A binder for this site on ADP-ribosylation/Crystallin J1, from Rhodococcus sp. AW25M09, faces two kinds of chemistry. The largely helical surface sets valines and leucines, which reward burial, beside charged side chains, which need polar partners if they are to give up their water.

Target sequence: MRATTLPHGLDVGAAVATTAGRLRADCVIHTVGPRYSPHEDRSELLRSCYARSLALAASMNLKSIAFPLISGGSYGWPMHDAVTQQVVAVKAARPSVELVMLVAYSRESADLTRRLVG

Starting nanobody, numbered sequentially like the target: EVQLQASGGGLVQAGGSLRLSCAASRSISSFLALGWYRQAPGKQRELVASILSGGSTLYPDSVKGRFAISRDNAENTVYLQMNSLKPEDTAVYYCNTIASTLRSFWGQGTQVTVSS

The predicted pose of the binder on its target:
């Protein structure tokens, strides 16, 4: 698979890796989260963002990965729903990386994530 | 293919209780998550309860302390116990599962109407 930095044609739910530039990381994995829809269930695409990113991290033999709450904020996923999808997808992937970090931007989101992870 | 059949909705006065049921066509013991959503007229669908395979539950503040999700693996049924109902709880309620394949399955809705 050809790595691209910022592909225009990256499908929703897909993931690609690029160099990290100035970041304190080995690479950046880019994924396109779905916008929330009142008329169709796009949660499978949201879960694919996590699954494909974890598969990429494993294939690159990375030791750790950090995720924001994908599709939260301006993409409109209600926080409780987004956290549920994130935890389900990460647990189901049974990742081989040593550390998966779920980065929360609010105390409320962090508390919900901690509750579901157990 | 998983089929879900939600039932138990109806008309109830404020302060009352209802218990919704969602019967699954397959064993629910292996599902990654079971959940209830609701959608009121003119509003977006929202999650009101989820239970993960490990037993952890999550509720938004609007229903926390009043709603309880549970499951009965022997009956292949998911429940939503709704107590202290308010007019703003009026909505069509849907059950949802995430199977071990990471696919989502949805039931048909059941109407809950809470009168003041």
């Amino acid at each position: 698979m050809r790595a691209t930095t910022l592909p225009h044609g990256l499908d929703v739910g897909a993931a690609v890796a690029t160099t990290a530039g100035r970041l304190r990381a080995d690479c950046v994995i880019h994924t396109v989260g779905p916008r929330y829809s009142p008329h169709e269930d796009r949660s499978e695409l949201l879960r694919s963002c996590y699954a494909r990113s974890l598969a990429l991290a494993a294939s690159m033999n990375l030791k750790s990965i950090a995720f924001p709450l994908i599709s939260g904020g301006s993409y409109g996923w209600p926080m409780h729903d987004a956290v549920t999808q994130q935890v389900v997808a990460v647990k189901a992937a049974r990742p081989s990386v040593e550390l998966v970090m779920l980065v929360a931007y609010s105390r409320e989101s962090a508390d919900l994530t901690r509750r579901l992870v157990g | 293919e998983v089929q879900l059949q939600a039932s138990g909705g109806g008309l109830v006065q404020a302060g009352g209780s209802l218990r919704l049921s969602c019967a699954a066509s397959r064993s629910i013991s292996s599902f990654l998550a079971l959940g209830w959503y609701r959608q009121a007229p003119g509003k977006q669908r929202e999650l009101v309860a989820s239970i993960l395979s490990g037993g952890s539950t999550l509720y938004p503040d609007s229903v926390k302390g009043r709603f309880a999700i549970s499951r009965d693996n022997a009956e292949n049924t998911v429940y939503l116990q709704m107590n202290s109902l308010k007019p703003e709880d009026t909505a069509v309620y849907y059950c949802n599962t995430i199977a071990s394949t990471l696919r989502s399955f949805w039931g048909q809705g059941t109407q809950v109407t809470v009168s003041s």

All structures here are computed, and every verdict on binding comes from a prediction, never a measurement. Each mutant is built on the best design so far, called the reference, and compared with it.

The combination L32F, L58N, I98V and S104K is predicted to weaken binding greatly. No reliable complex emerges. In the reference, binder Leu58 rests against target His80, Leu112 and Leu116, while binder Ser104 hydrogen-bonds to target Asp41, Ser43 and Arg47. A polar amide plausibly suits the first spot poorly, and a long cation the second.

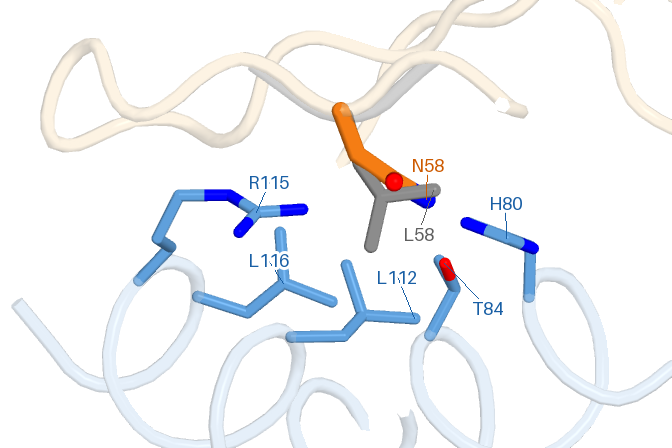
L58N near target His80, Leu112 and Leu116, with the old side chain gray, the new one orange and target residues blue. In every panel, a dashed line is a polar contact in that particular model; a bond that most other predictions lack is treated as absent in the text.

A mutant carrying S50A, S53R and Y59V is favored by the calculation and becomes the reference. Binder position 50 gives up a hydrogen bond to target Thr84, position 59 loses a backbone bond to target His80, and position 53 has no lasting contact before or after. The contacts do not explain the gain.

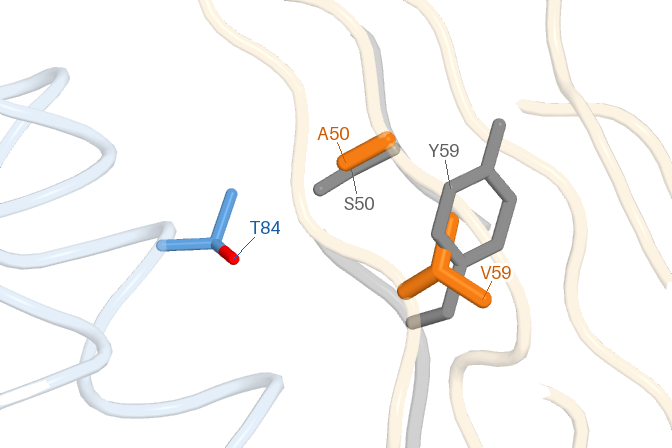
S50A and Y59V, with target Thr84.

Together, L52N, S56L and R103Q are expected to hurt severely. The model finds no trustworthy placement. Binder Leu52 normally lies against target Val88 and Leu116, a nonpolar surface that offers asparagine little. Leucine at 56 also lacks the hydroxyl with which serine can bond to that Leu116's backbone.

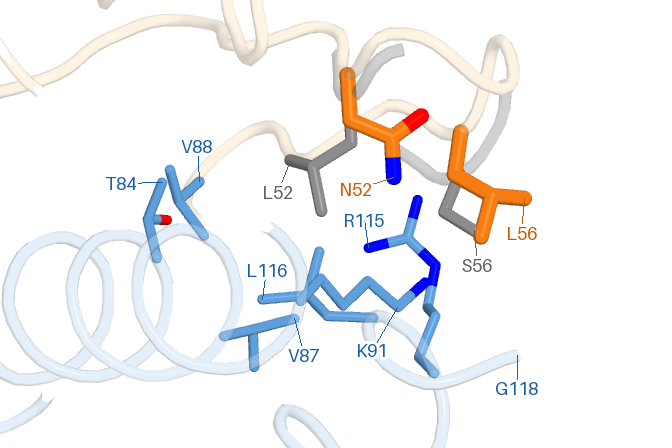
L52N and S56L near target Val88 and Leu116.

The calculation strongly disfavors L32P, S56H, L58A and S104L as a set. With no dependable structure, explanations are guesses: alanine is probably too short to cover target Leu112 and Leu116, leucine cannot make the side-chain hydrogen bonds of binder Ser104, and proline may distort CDR1.

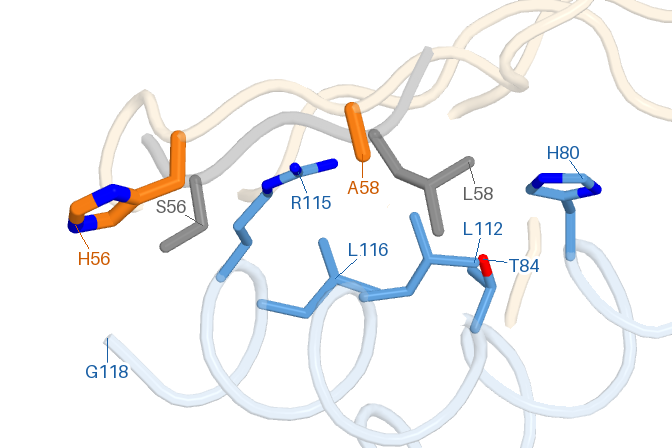
S56H and L58A laid onto the earlier design's pose, near target His80, Leu112 and Leu116.

Pairing I98D with S104Q is predicted to weaken binding sharply. The docking becomes uncertain. Binder Ile98 lies between target Arg47 and Val88, so aspartate might meet the arginine but would put charge against the valine. Glutamine can hydrogen-bond, yet may be too long to stand in for serine.

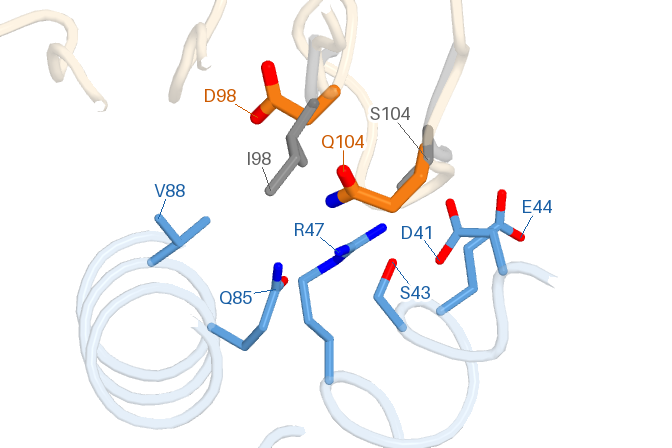
I98D and S104Q laid onto the earlier design's pose, near target Asp41, Ser43, Arg47 and Val88.

L52K, I98N, L102F and R103T are expected to hurt badly in combination. No convincing complex forms. Both binder side chains at 52 and 98, which flank target Val88, turn polar, probably a poor exchange. The CDR3 residues touching target Ala92 and Glu44 change too, so blame cannot be assigned.

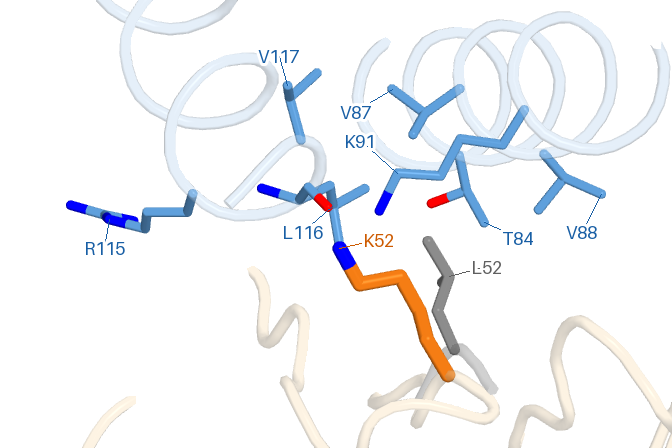
L52K laid onto the earlier design's pose, near target Val88, Lys91 and Leu116.

With L52A and I98Y, predicted binding is far weaker. The binder's position is unresolved. Alanine shortens one of the side chains covering target Val88 and tyrosine enlarges another, suggesting that fit matters here as well as nonpolar character.

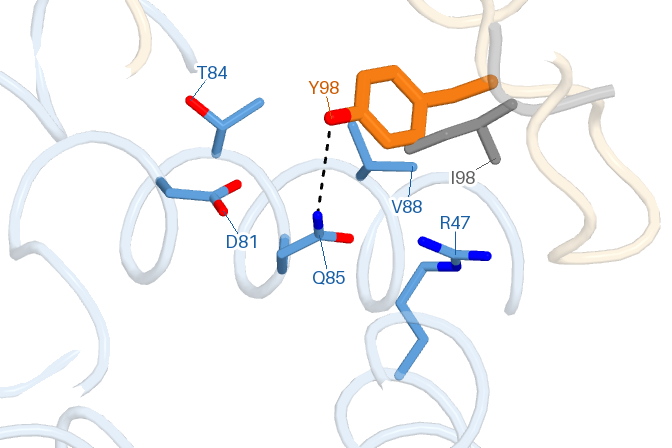
I98Y near target Arg47, Gln85 and Val88.

The pair T57I and S104T is predicted to strengthen binding, and both mutations are carried forward. Binder Thr104 loses serine's bond to target Asp41 but keeps those to Ser43 and Arg47, along with a backbone bond to Glu44. Binder Arg103 now forms a salt bridge with that glutamate, which may contribute. Binder Ile57 only brushes target Arg115 and Leu116.

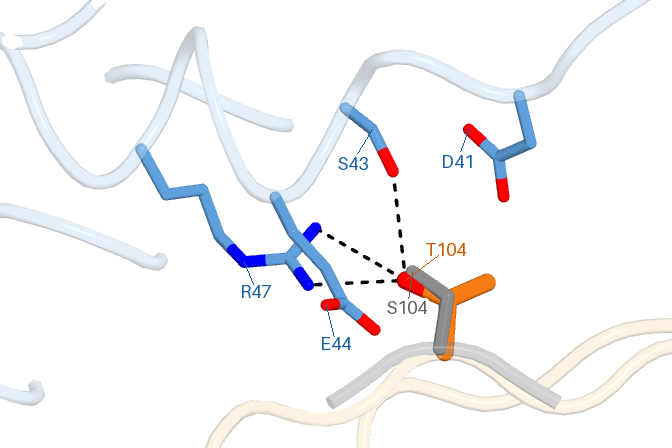
S104T among target Asp41, Ser43, Glu44 and Arg47.

The mutant with I57L, I98T and R103K is heavily disfavored by the calculation. Binder Lys103 preserves the salt bridge and position 57 stays peripheral. Binder Thr98, however, keeps target Arg47 while losing Val88, and binder Thr104 loses its backbone bond to target Glu44. A less secure seat for CDR3 is a likely cause.

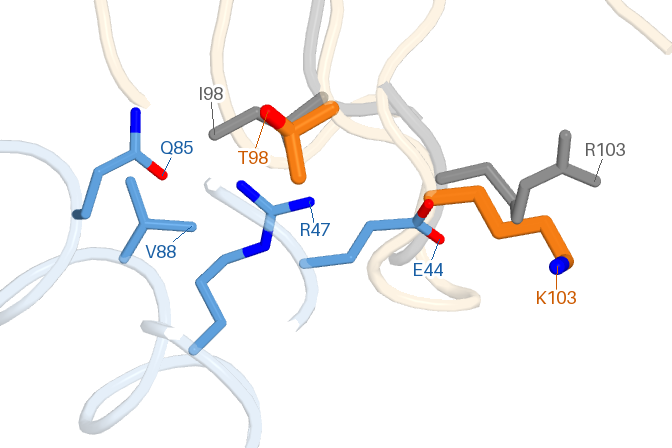
I98T and R103K near target Glu44, Arg47 and Val88.

Combining A33V, A50K, S56W and L102H is expected to do great harm. No reliable arrangement is found. Binder Ala33 and Ala50 just reach target Val88 and Thr84, respectively, and may leave little room for larger groups. Tryptophan adds further bulk where serine meets target Leu116.

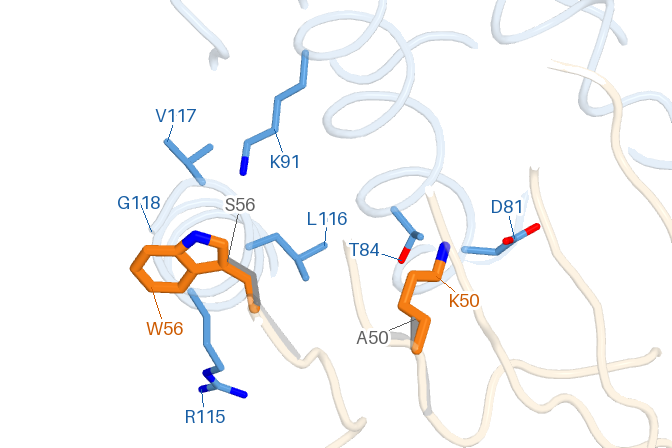
A50K and S56W laid onto the earlier design's pose, near target Thr84 and Leu116.

L32I with T104V is predicted to weaken binding markedly. Binder Ile32 actually touches more of the target, adding Lys91 and Ala92 to Val88. But binder Val104, almost threonine's shape with methyl in place of hydroxyl, loses the hydrogen bonds to target Ser43, Glu44 and Arg47. Extra packing apparently cannot repay that loss, although neither mutation is tested alone.

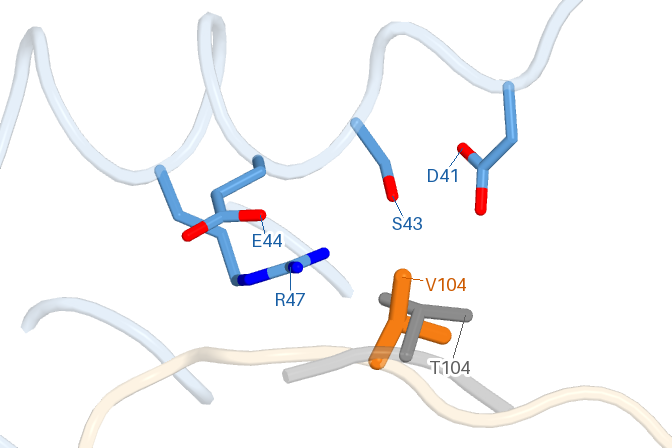
T104V among target Asp41, Ser43, Glu44 and Arg47.

For I57P, L102R and R103G, the calculation is strongly unfavorable. Binder Gly103 cannot form the salt bridge to target Glu44, and binder Arg102 loses the backbone bond to target Arg47. Next to the new proline, binder Ser56 lets go of target Leu116, so both CDR2 and CDR3 appear to loosen.

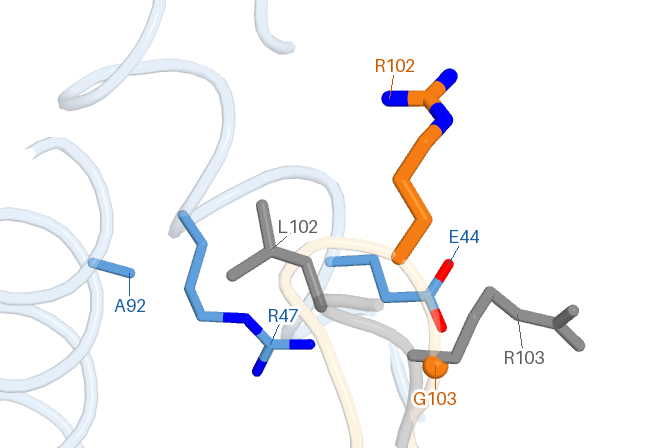
L102R and R103G near target Glu44, Arg47 and Ala92.

The set R53S, S56A, R103K and T104S is expected to hurt. Binder Ala56 still touches target Leu116 but no longer bonds to its backbone, and binder Lys103 meets target Glu44 without a salt bridge. Binder Ser104 regains the bond to target Asp41, seemingly too little compensation.

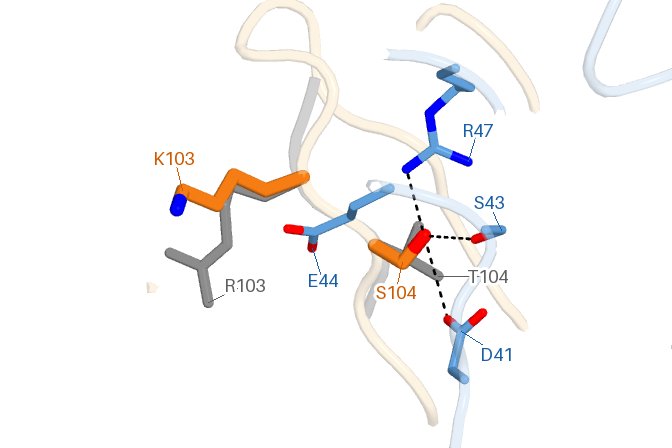
R103K and T104S near target Asp41, Ser43, Glu44 and Arg47.

L58T with R103K leaves predicted binding essentially unchanged, and the reference stands. Binder Thr58 retains target Leu116 but loses His80 and Leu112, and the salt bridge at 103 disappears. New hydrogen bonds, from binder Gln39 and Ser56 to the backbone of target Pro38 and Arg115, may offset these losses.

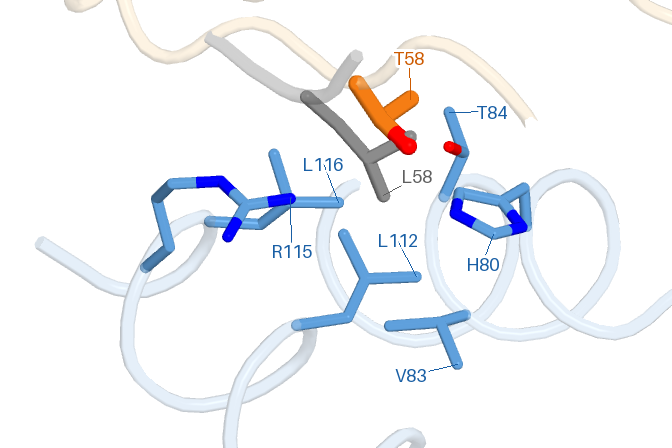
L58T near target His80, Leu112 and Leu116.

When A33G, L58T and T104S are combined, the prediction is for much weaker binding. The complex is no longer modelled with confidence. Binder Thr58 and Ser104 have each been tolerated in other settings, so suspicion falls on the combination or on Gly33, which removes a methyl near target Val88 and may loosen CDR1.

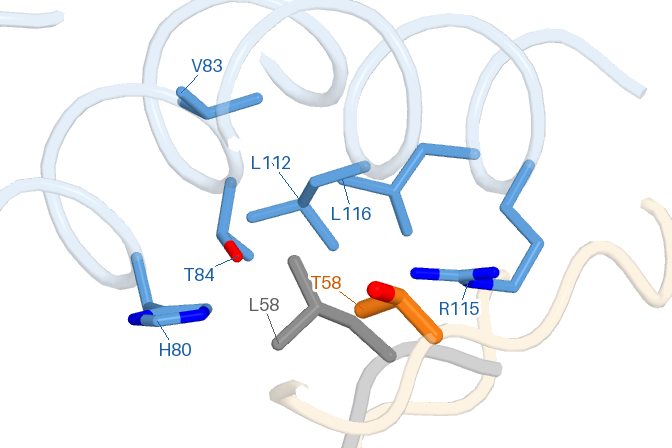
L58T beside target His80, Thr84, Leu112 and Leu116.

The calculation favors L32E, G54D, S56M and V59Y together, making this mutant the reference. Binder Asp54 forms a salt bridge with target Lys91, where glycine had no steady contact. Binder Met56 trades a hydrogen bond for packing against target Leu116 and Gly118. Binder Glu32 touches target Ala92 instead of Val88, and the restored Tyr59 grazes target Leu112. The new charge pair is a plausible source of the gain, but it is not isolated.

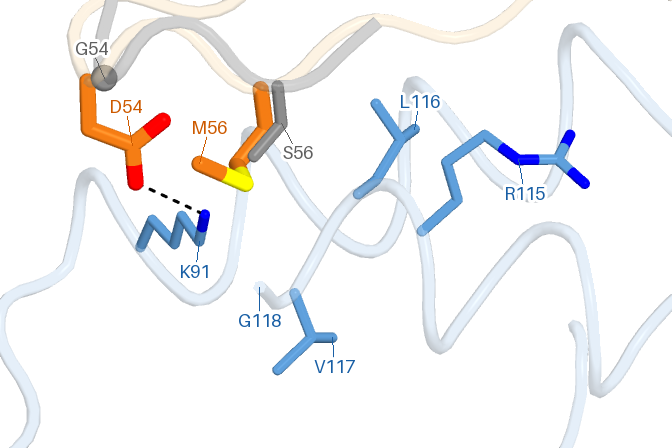
G54D and S56M near target Lys91, Leu116 and Gly118.

This design is the best overall, with a confidently modelled interface and far stronger predicted binding than the start. It carries L32E, S50A, S53R, G54D, S56M, T57I and S104T.

Final nanobody: EVQLQASGGGLVQAGGSLRLSCAASRSISSFEALGWYRQAPGKQRELVAAILRDGMILYPDSVKGRFAISRDNAENTVYLQMNSLKPEDTAVYYCNTIASTLRTFWGQGTQVTVSS

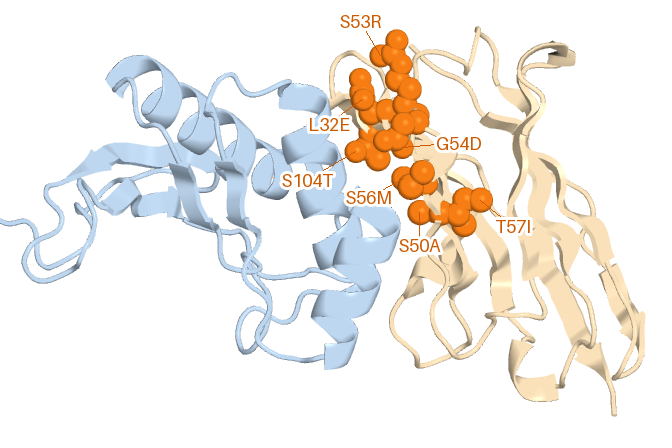
The final complex, target pale blue and binder pale orange, with side chains that differ from the start as orange spheres.

For this target, the predictions favor medium-sized aliphatic side chains over the nonpolar patch: binder Leu52 and Ile98 around target Val88, and binder Leu58 near target Leu116, though threonine can serve at 58 in one setting. At the polar end they favor a small hydroxyl side chain at binder 104 facing target Ser43 and Arg47, with Leu102 and Arg103 beside it, the arginine pairing with target Glu44. Binder framework residues Tyr37 and Trp106, never varied, hydrogen-bond to target Asp81 and Asp41. At the rim, the best design offers aspartate at 54 to target Lys91 and flexible methionine at 56 to target Leu116.

The changes to avoid, judging from mutants that always alter several positions, are polar or ill-fitting replacements at binder 52 and 98, loss of the hydroxyl at 104, and aromatic rings at 56.